# An antibody Fv against a DUF6194 domain-containing protein

The starting design is an antibody Fv that meets a DUF6194 domain-containing protein mainly through CDR-H1, CDR-H3, CDR-L1 and CDR-L3. Both the structures and the effects of mutations described here are inferred by computation, not measured.

Target sequence: MNEESIRRFIASEFAGVDADIGSKEAGSPEIAWRDTFFIYDPQRNLEGSRRFPFATIVTKDYGDFDDKSNLNRPEVFRLNIGVSKETYRSLFPDEAEHDFTALDVLLPHPVYGPNHWVCVLNPSETTFEKLKPLLTEAYRIAVRRFESRASSRE

Starting design: VH: QVQLRESGPGLVKPSQTLSLTCTVSGDSIEYAVIYWNWIRQRPGRGLEWIGYILYDGSTDYNPSLRSRIAISLETAKNQLSLRLSSVSAADTAIYYCARAEIRLSRDDPGLSFRFWGQGTLVTVSS VL: DIQMTQSPSSLSASVGDRVTITCRASHNIYENLNWYQQKPGKAPKLLIYAASNLQSGVPSRFSGSGSRTDFTLTISSLQPEDFAAYYCQQGYSKRATFGQGTRLEIK

Predicted complex (target, then binder):
Amino acid sequence: MNEESIRRFIASEFAGVDADIGSKEAGSPEIAWRDTFFIYDPQRNLEGSRRFPFATIVTKDYGDFDDKSNLNRPEVFRLNIGVSKETYRSLFPDEAEHDFTALDVLLPHPVYGPNHWVCVLNPSETTFEKLKPLLTEAYRIAVRRFESRASSRE
Amino acid sequence: QVQLRESGPGLVKPSQTLSLTCTVSGDSIEYAVIYWNWIRQRPGRGLEWIGYILYDGSTDYNPSLRSRIAISLETAKNQLSLRLSSVSAADTAIYYCARAEIRLSRDDPGLSFRFWGQGTLVTVSS
Amino acid sequence: DIQMTQSPSSLSASVGDRVTITCRASHNIYENLNWYQQKPGKAPKLLIYAASNLQSGVPSRFSGSGSRTDFTLTISSLQPEDFAAYYCQQGYSKRATFGQGTRLEIK
């Protein structure tokens, strides 16, 4: 799977998703250029901190915070997915050490693992099929949060 | 509504250990990792980062102060602590605890200090 | 460590003036530069994050620009409440570093 095919899948499979790609034209910070932020924004009117992604594609290390995956390798990207606490614990029941540089391996997110994020570097088609249930769950979490905030507004 | 409050003695004698606590409250943010920090401001001087502690107990300190600093986190009490040993008049300052965040966001990719305590003055004098 | 050089160290200006404060990083920090305002006796307050984004509740007369190593805070028309100290801070590294500060005083 490449970045474009993942973006097309997510945007076509899940209603109301904004696949927001960082760029100079969009006014994004340079460090976020070419990165993708998948946001549930069905009316395309969310602003600022309310634009929370449920999944991202990142293509580079972020300072000394997010540098364990060695994303500065050519053609390497990381798909990140925000899952439930229950799903995260099912996937990673032990506090094992991980090789965060490994391609095509489901891993805890090296920074946001405590927030129940998981990741895969350069997923194969076979691995991506296994990620589809996780993407579906992340999407449903985002929809529930959006609907909860909408009903509590006013 | 994140709130931070520093507490500790306002006066410390030279060569003693300065000890401060910071009581923290407020919601975690699912898309942010929180770094709990100490920052000080000496009289007539700017802001000086002291160090941080992360949820897993890992720390890092300002190299100029490293040999004298210990930061710890008491998770059961929502408290972080600063100990600064062998103090002198040069350690007289307002001490802040601060919550820094790294957010998973296109528009905010770096570490920012979004929440600060009101600060506590510590005077080092005989 | 990443050093932050802020200038000027002090600035006198009148209400209604446009002022600029600059900050230079010793290393490429991309847009990971934040600006804080500190009034006397108060804690610092975040004004601008990621070089150019206004924090919620900050008046639109404040703006930030720059990338990589050179950054500017601009106040387009000074108000009486803007006389304060201003600090830049690099957010590229976990070892945060601040500029030396700029005191903005009434002329």

H: marks heavy-chain residues and L: light-chain residues, while target residues carry no prefix. Numbering is sequential along each chain.

CDR-H1 forms backbone hydrogen bonds to N115 and a salt bridge from H:E30 to R145. CDR-H3 stretches across a surface rich in aromatic residues, including F37, Y62, F65, Y112 and W117. CDR-L1 lies against P29, E30 and I31, and CDR-L3 follows the loop from G63 to F65. This design is the first lead, and each variant is built on the current lead.

## 1. H:R106I

H:R106, in CDR-H3, lies against D20, G22, S28 and F37 and forms a salt bridge with D20. Compared with the current lead, H:R106I is predicted to enhance affinity for the target, and it is carried forward.

Isoleucine gives up the salt bridge and S28 but still contacts D20, G22 and F37. A charge pair must repay the cost of shedding water, and a compact hydrocarbon beside the F37 ring may be the better bargain.

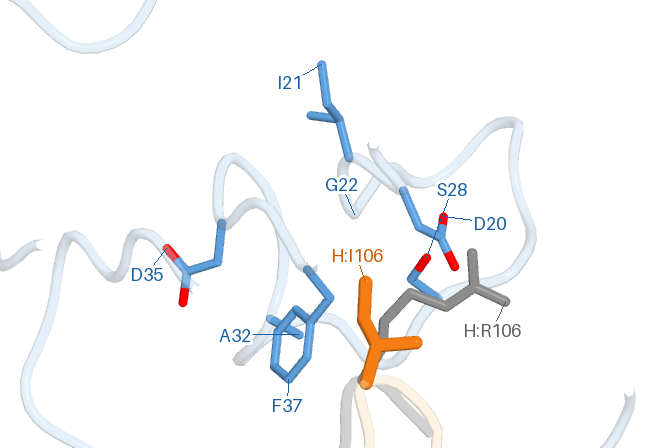
H:R106I near D20, G22, S28 and F37, with the old side chain in gray, the new one in orange and target residues in blue. Throughout, dashed lines are the polar contacts of just the one model drawn; only those that persist from model to model count as bonds in the text.

## 2. H:S105M

The neighboring H:S105 only grazes F37. The predicted effect of H:S105M on binding, judged against the current lead, is an improvement, so methionine joins the lead.

The new side chain rests on S49. Long, flexible and uncharged, it probably covers a stretch of target loop that serine is too short to fill.

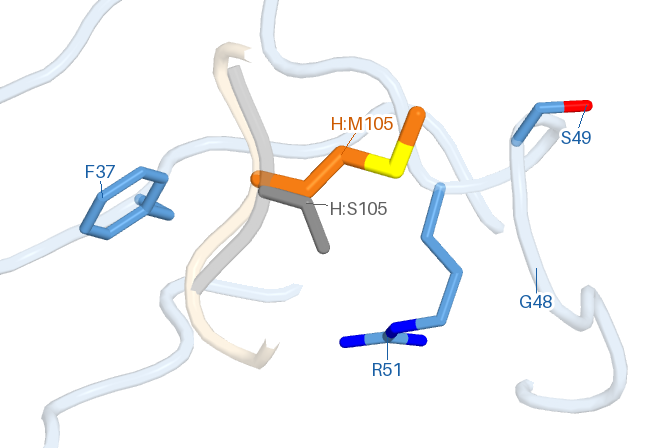
H:S105M with target residues F37, G48, S49 and R51.

## 3. H:P109L and H:L111P

Further along CDR-H3, H:P109 contacts P29, I31 and Y62, while H:L111 has no persistent contact in the current lead. In the variant combining H:P109L and H:L111P, the modelled association with the target is stronger than in the current lead. Both mutations are kept.

H:L109 sits against F37 and Y62, and H:P111 against F65. Elsewhere, H:R103 gains a backbone hydrogen bond to Y112, H:M105 reaches F52 and H:E30 packs against R145, while L:K94 loses its packing with D64. Proline restricts the backbone, so moving it may reshape the loop to suit the aromatic surface. Neither mutation can be credited alone.

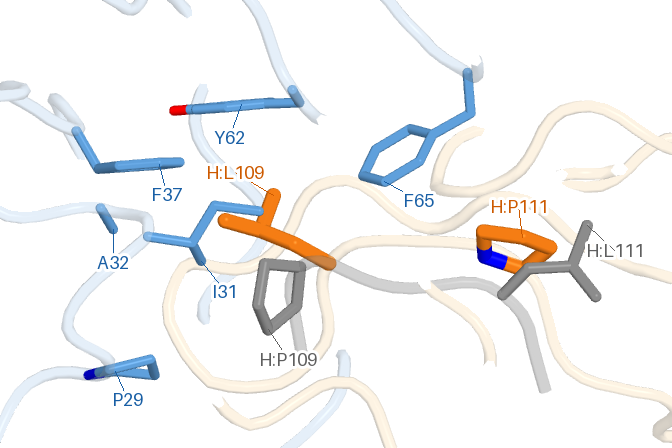
H:P109L and H:L111P with target residues P29, I31, F37, Y62 and F65.

## 4. L:E31H

L:E31, in CDR-L1, rests on P29 and hydrogen bonds to the backbone of the target's E30, whose negative charge lies close to its own. Compared with the current lead, L:E31H is predicted to reduce affinity sharply, and it is set aside.

Histidine contacts P29 and E30 but lacks the hydrogen bond, and L:Y92 loses I31. That bond appears to be worth more than relief from the like-charge pairing.

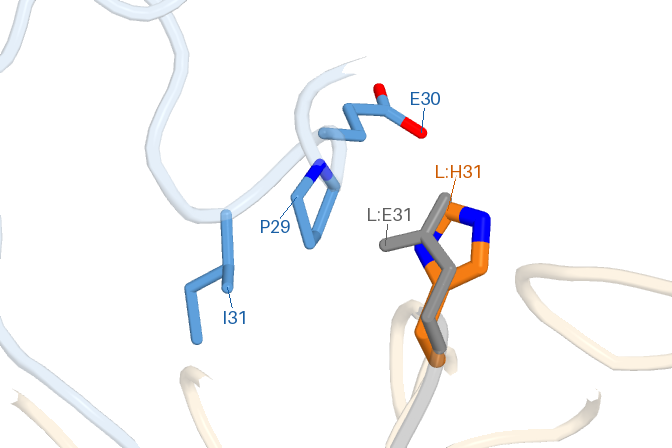
L:E31H beside target residues P29, E30 and I31.

## 5. H:I106P and L:Y92D

H:I106 now lies against the target's A32 and F37. L:Y92, in CDR-L3, contacts I31 and G63 and shares a backbone-to-backbone hydrogen bond with D64. The computed effect of H:I106P with L:Y92D on binding is a large reduction, and the current lead stands.

H:P106 contacts F37 and I39, while L:D92 retains only the backbone bond. H:E30 no longer packs against F52 or R145, and H:L104 loses P53. Proline may distort CDR-H3, or aspartate may be unwelcome near the acidic D64. The pair does not distinguish these explanations.

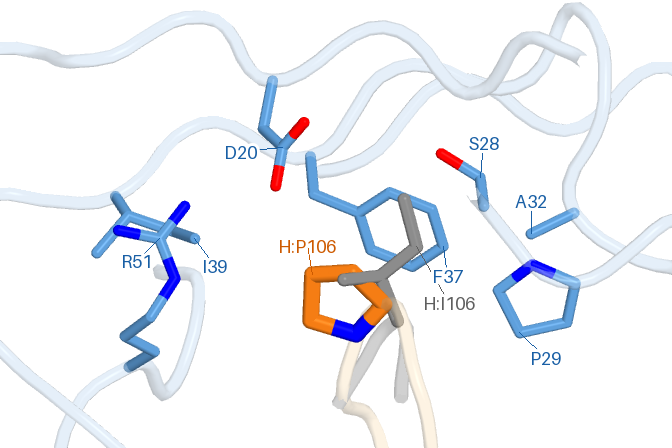
The H:I106P site, with target residues including A32, F37 and I39.

## 6. L:Y30F and L:G91F

L:Y30, in CDR-L1, covers the target's E30 and I31, and L:G91, in CDR-L3, just brushes F65. With L:Y30F and L:G91F together, predicted binding is much weaker than in the current lead, and neither is retained.

L:F30 keeps the same partners, L:F91 still makes only glancing contact with F65, and H:V33 loses V111. These contacts do not explain so large a drop. A ring in place of glycine could crowd the loop, but the missing tyrosine hydroxyl could also matter.

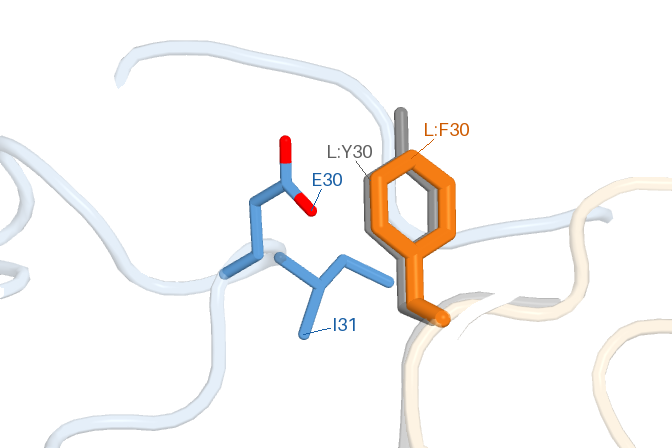
The L:Y30F site beside target residues E30 and I31.

## 7. L:Y92L

This variant changes only L:Y92, which contacts I31 and G63 and bonds through its backbone to D64. Compared with the current lead, L:Y92L is predicted to roughly preserve affinity, and the lead keeps tyrosine.

Leucine maintains the G63 contact and the backbone bond but not the I31 contact, and H:V33 again loses V111. The aromatic ring seems dispensable, at least when another sizeable nonpolar group takes its place.

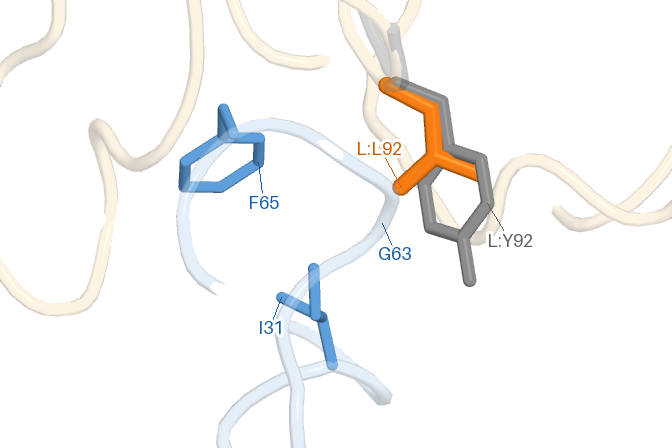
L:Y92L with target residues I31, G63 and F65.

## 8. L:E31S

Here serine replaces L:E31, the glutamate that contacts P29 and bonds to the backbone of E30. The predicted effect of L:E31S on binding, judged against the current lead, is a steep reduction, so glutamate stays.

Serine makes no lasting contact with the target. H:I106 trades A32 for S28 and H:L109 gains I31, while H:L104 loses P53 and L:Y92 loses I31. Both histidine and serine remove the negative charge and forfeit the hydrogen bond, which suggests that glutamate's reach to the target backbone helps seat the light chain.

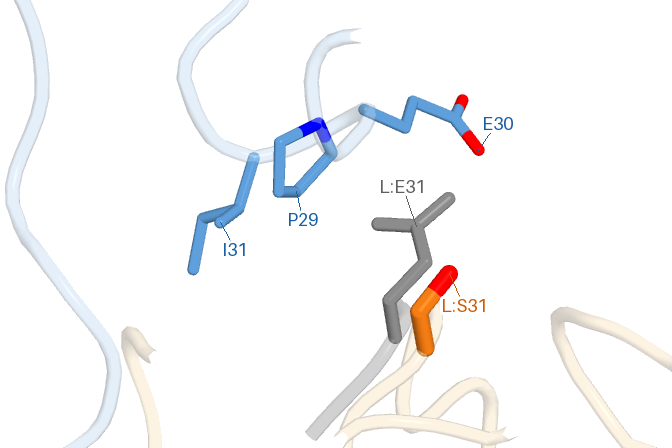
L:E31S beside target residues P29, E30 and I31.

## 9. H:V33L

H:V33, in CDR-H1, sits against V111 and Y112. In the H:V33L variant, the modelled association is far weaker than in the current lead, which remains unchanged.

Leucine contacts only Y112. Losing V111 is unlikely to be the whole cause, since the L:Y92L variant loses it without evident cost. More plausibly, this site suits a short side chain branched near the backbone and has little room for a longer one.

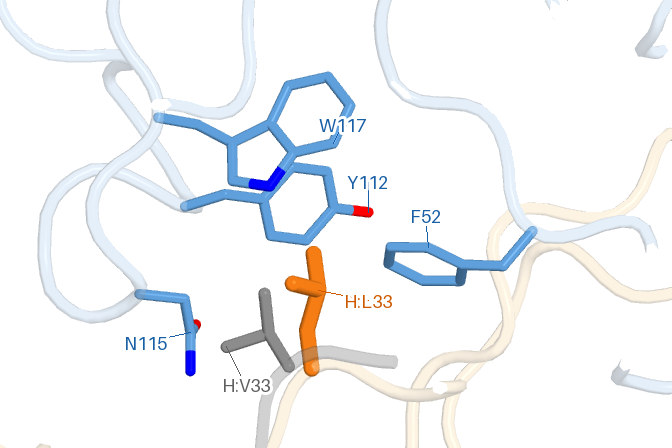
H:V33L near F52, Y112, N115 and W117, with the old binder overlaid on the new pose.

## 10. L:Y30N

L:Y30 lays its ring against the target's E30 and I31. Compared with the current lead, L:Y30N is predicted to reduce affinity greatly, and it is not adopted.

Asparagine holds no stable contact. The heavy chain is affected too: H:I29 and H:R103 lose their backbone hydrogen bonds to N115 and Y112, respectively, and H:E30 loses F52. A small polar group cannot cover the same surface, and its introduction may unsettle the whole Fv's position.

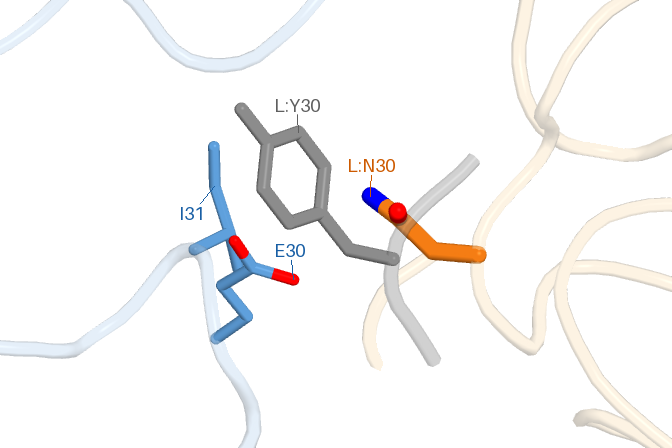
L:Y30N beside target residues E30 and I31.

## 11. H:M105R

In the current lead, H:M105 contacts both S49 and F52. The computed effect of H:M105R on binding is a large reduction, and methionine is retained.

Arginine reaches S49 but not F52, and H:E30 loses its packing with F52 and R145. Length alone seems insufficient. A charged tip is probably a poor substitute for methionine's nonpolar end, especially on a loop that already carries R51.

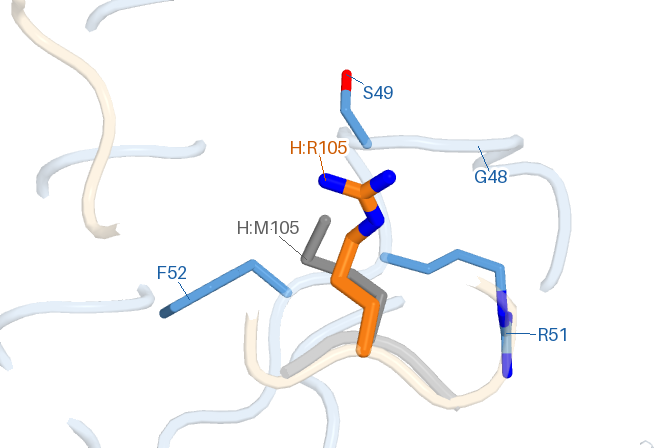
H:M105R beside the target loop residues G48, S49, R51 and F52.

## 12. H:L104Q

H:L104, in CDR-H3, nestles among F52, P53, Y112 and W117. In the H:L104Q variant, predicted binding is about as strong as in the current lead, which keeps leucine.

Glutamine contacts F52, Y112 and W117 but not P53, and H:V33 loses V111. Despite its aromatic lining, this site appears to accept a polar side chain of similar size, perhaps because an amide can lie flat against a ring.

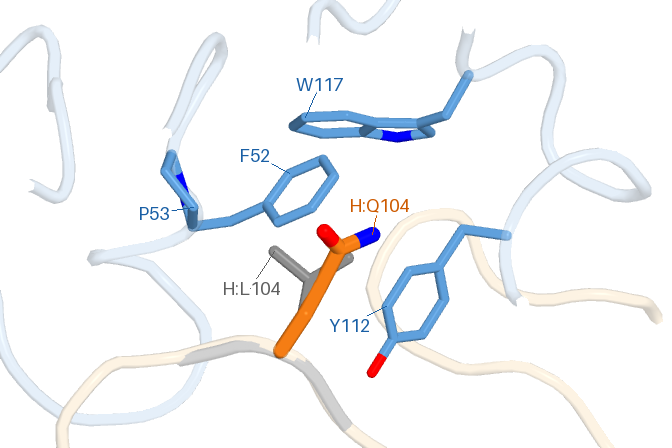
H:L104Q among target residues F52, P53, Y112 and W117.

## 13. H:M105S

This mutation restores the original serine in place of H:M105, which lies on S49 and F52. Compared with the current lead, H:M105S is predicted to reduce affinity, so the reversal is dropped.

Serine hydrogen bonds to the backbone of R51 but gives up both packing contacts, and H:E30 loses F52. The new bond apparently does not compensate. Together, the variants at this position point to a side chain that is both long and nonpolar.

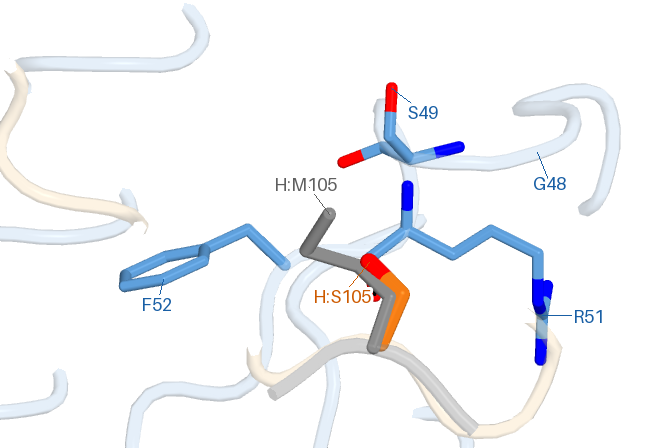
H:M105S with target residues G48, S49, R51 and F52.

## 14. H:Y31N

H:Y31, in CDR-H1, also rests on S49 and F52. The predicted effect of H:Y31N on binding, judged against the current lead, is a severe reduction, and tyrosine stays.

Asparagine merely skims N115. H:I29 loses its backbone bond to N115, and H:E30 its packing with F52 and R145. New contacts, a backbone hydrogen bond from H:I102 to Y112 and packing of H:L109 on the target's A32, do not offset this. The tyrosine ring probably braces CDR-H1 against F52.

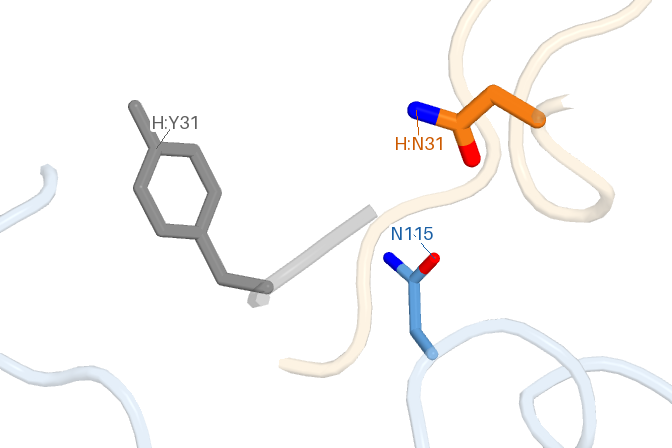
H:Y31N near N115, with the old binder overlaid on the new pose.

## 15. H:I102V and H:L104V

In CDR-H3, H:I102 contacts F65, V111 and Y112, and H:L104 contacts F52, P53, Y112 and W117. With H:I102V and H:L104V together, the modelled association is much weaker than in the current lead, and neither is carried forward.

H:V102 loses V111, whereas H:V104 keeps all of leucine's partners. H:M105 gains R51 and H:L109 gains the target's A32. These modest changes hardly account for the result. Shorter side chains may touch the same residues yet fill the space poorly, though the contribution of each is unknown.

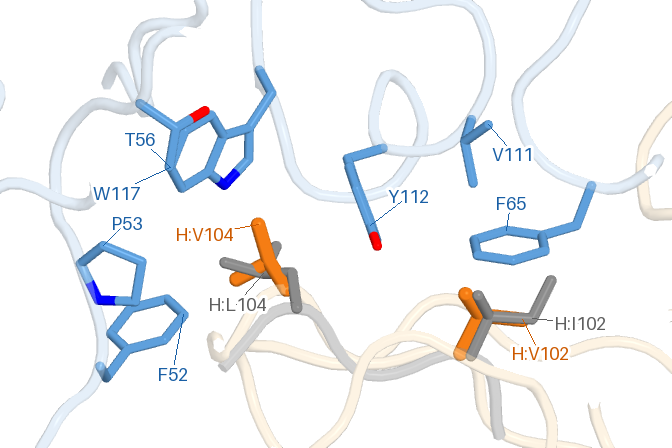
H:I102V and H:L104V with target residues including F52, P53, F65, V111, Y112 and W117.

## What the target wants from a binder

The best design overall is variant 3, carrying H:S105M, H:R106I, H:P109L and H:L111P. It is predicted to bind far better than the starting design, and its interface is modelled with confidence.

Final design: VH: QVQLRESGPGLVKPSQTLSLTCTVSGDSIEYAVIYWNWIRQRPGRGLEWIGYILYDGSTDYNPSLRSRIAISLETAKNQLSLRLSSVSAADTAIYYCARAEIRLMIDDLGPSFRFWGQGTLVTVSS VL: DIQMTQSPSSLSASVGDRVTITCRASHNIYENLNWYQQKPGKAPKLLIYAASNLQSGVPSRFSGSGSRTDFTLTISSLQPEDFAAYYCQQGYSKRATFGQGTRLEIK

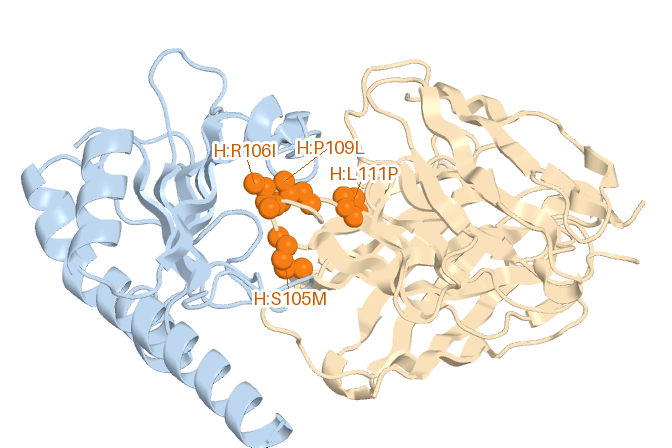
The final complex, with the target in pale blue, the binder in pale orange and side chains that differ from the start as orange spheres.

The predictions favor a CDR-H3 that presents nonpolar side chains to the target's aromatic surface: long, uncharged H:M105 on S49 and F52, branched H:I106 on F37, and the pair H:L109 and H:P111 against F37, Y62 and F65. H:I102 and H:L104 are best left at full size, although glutamine is tolerated at H:104.

Around this loop, they favor aromatic rings at H:Y31 and L:Y30, compact H:V33 against Y112, and L:E31 bonded to the target backbone despite the nearby like charge. L:92 accepts tyrosine or leucine. The design also retains backbone hydrogen bonds to N115 and D64 and salt bridges from H:E30 to R145 and from L:R68 to the target's E30, though no variant isolates their value.

The predictions disfavor arginine at H:105 or H:106, serine at H:105, asparagine in place of H:Y31 or L:Y30, leucine at H:33, and histidine or serine at L:31. The combinations H:I106P with L:Y92D, L:Y30F with L:G91F, and H:I102V with H:L104V are also best avoided, although the blame within each pair is unresolved.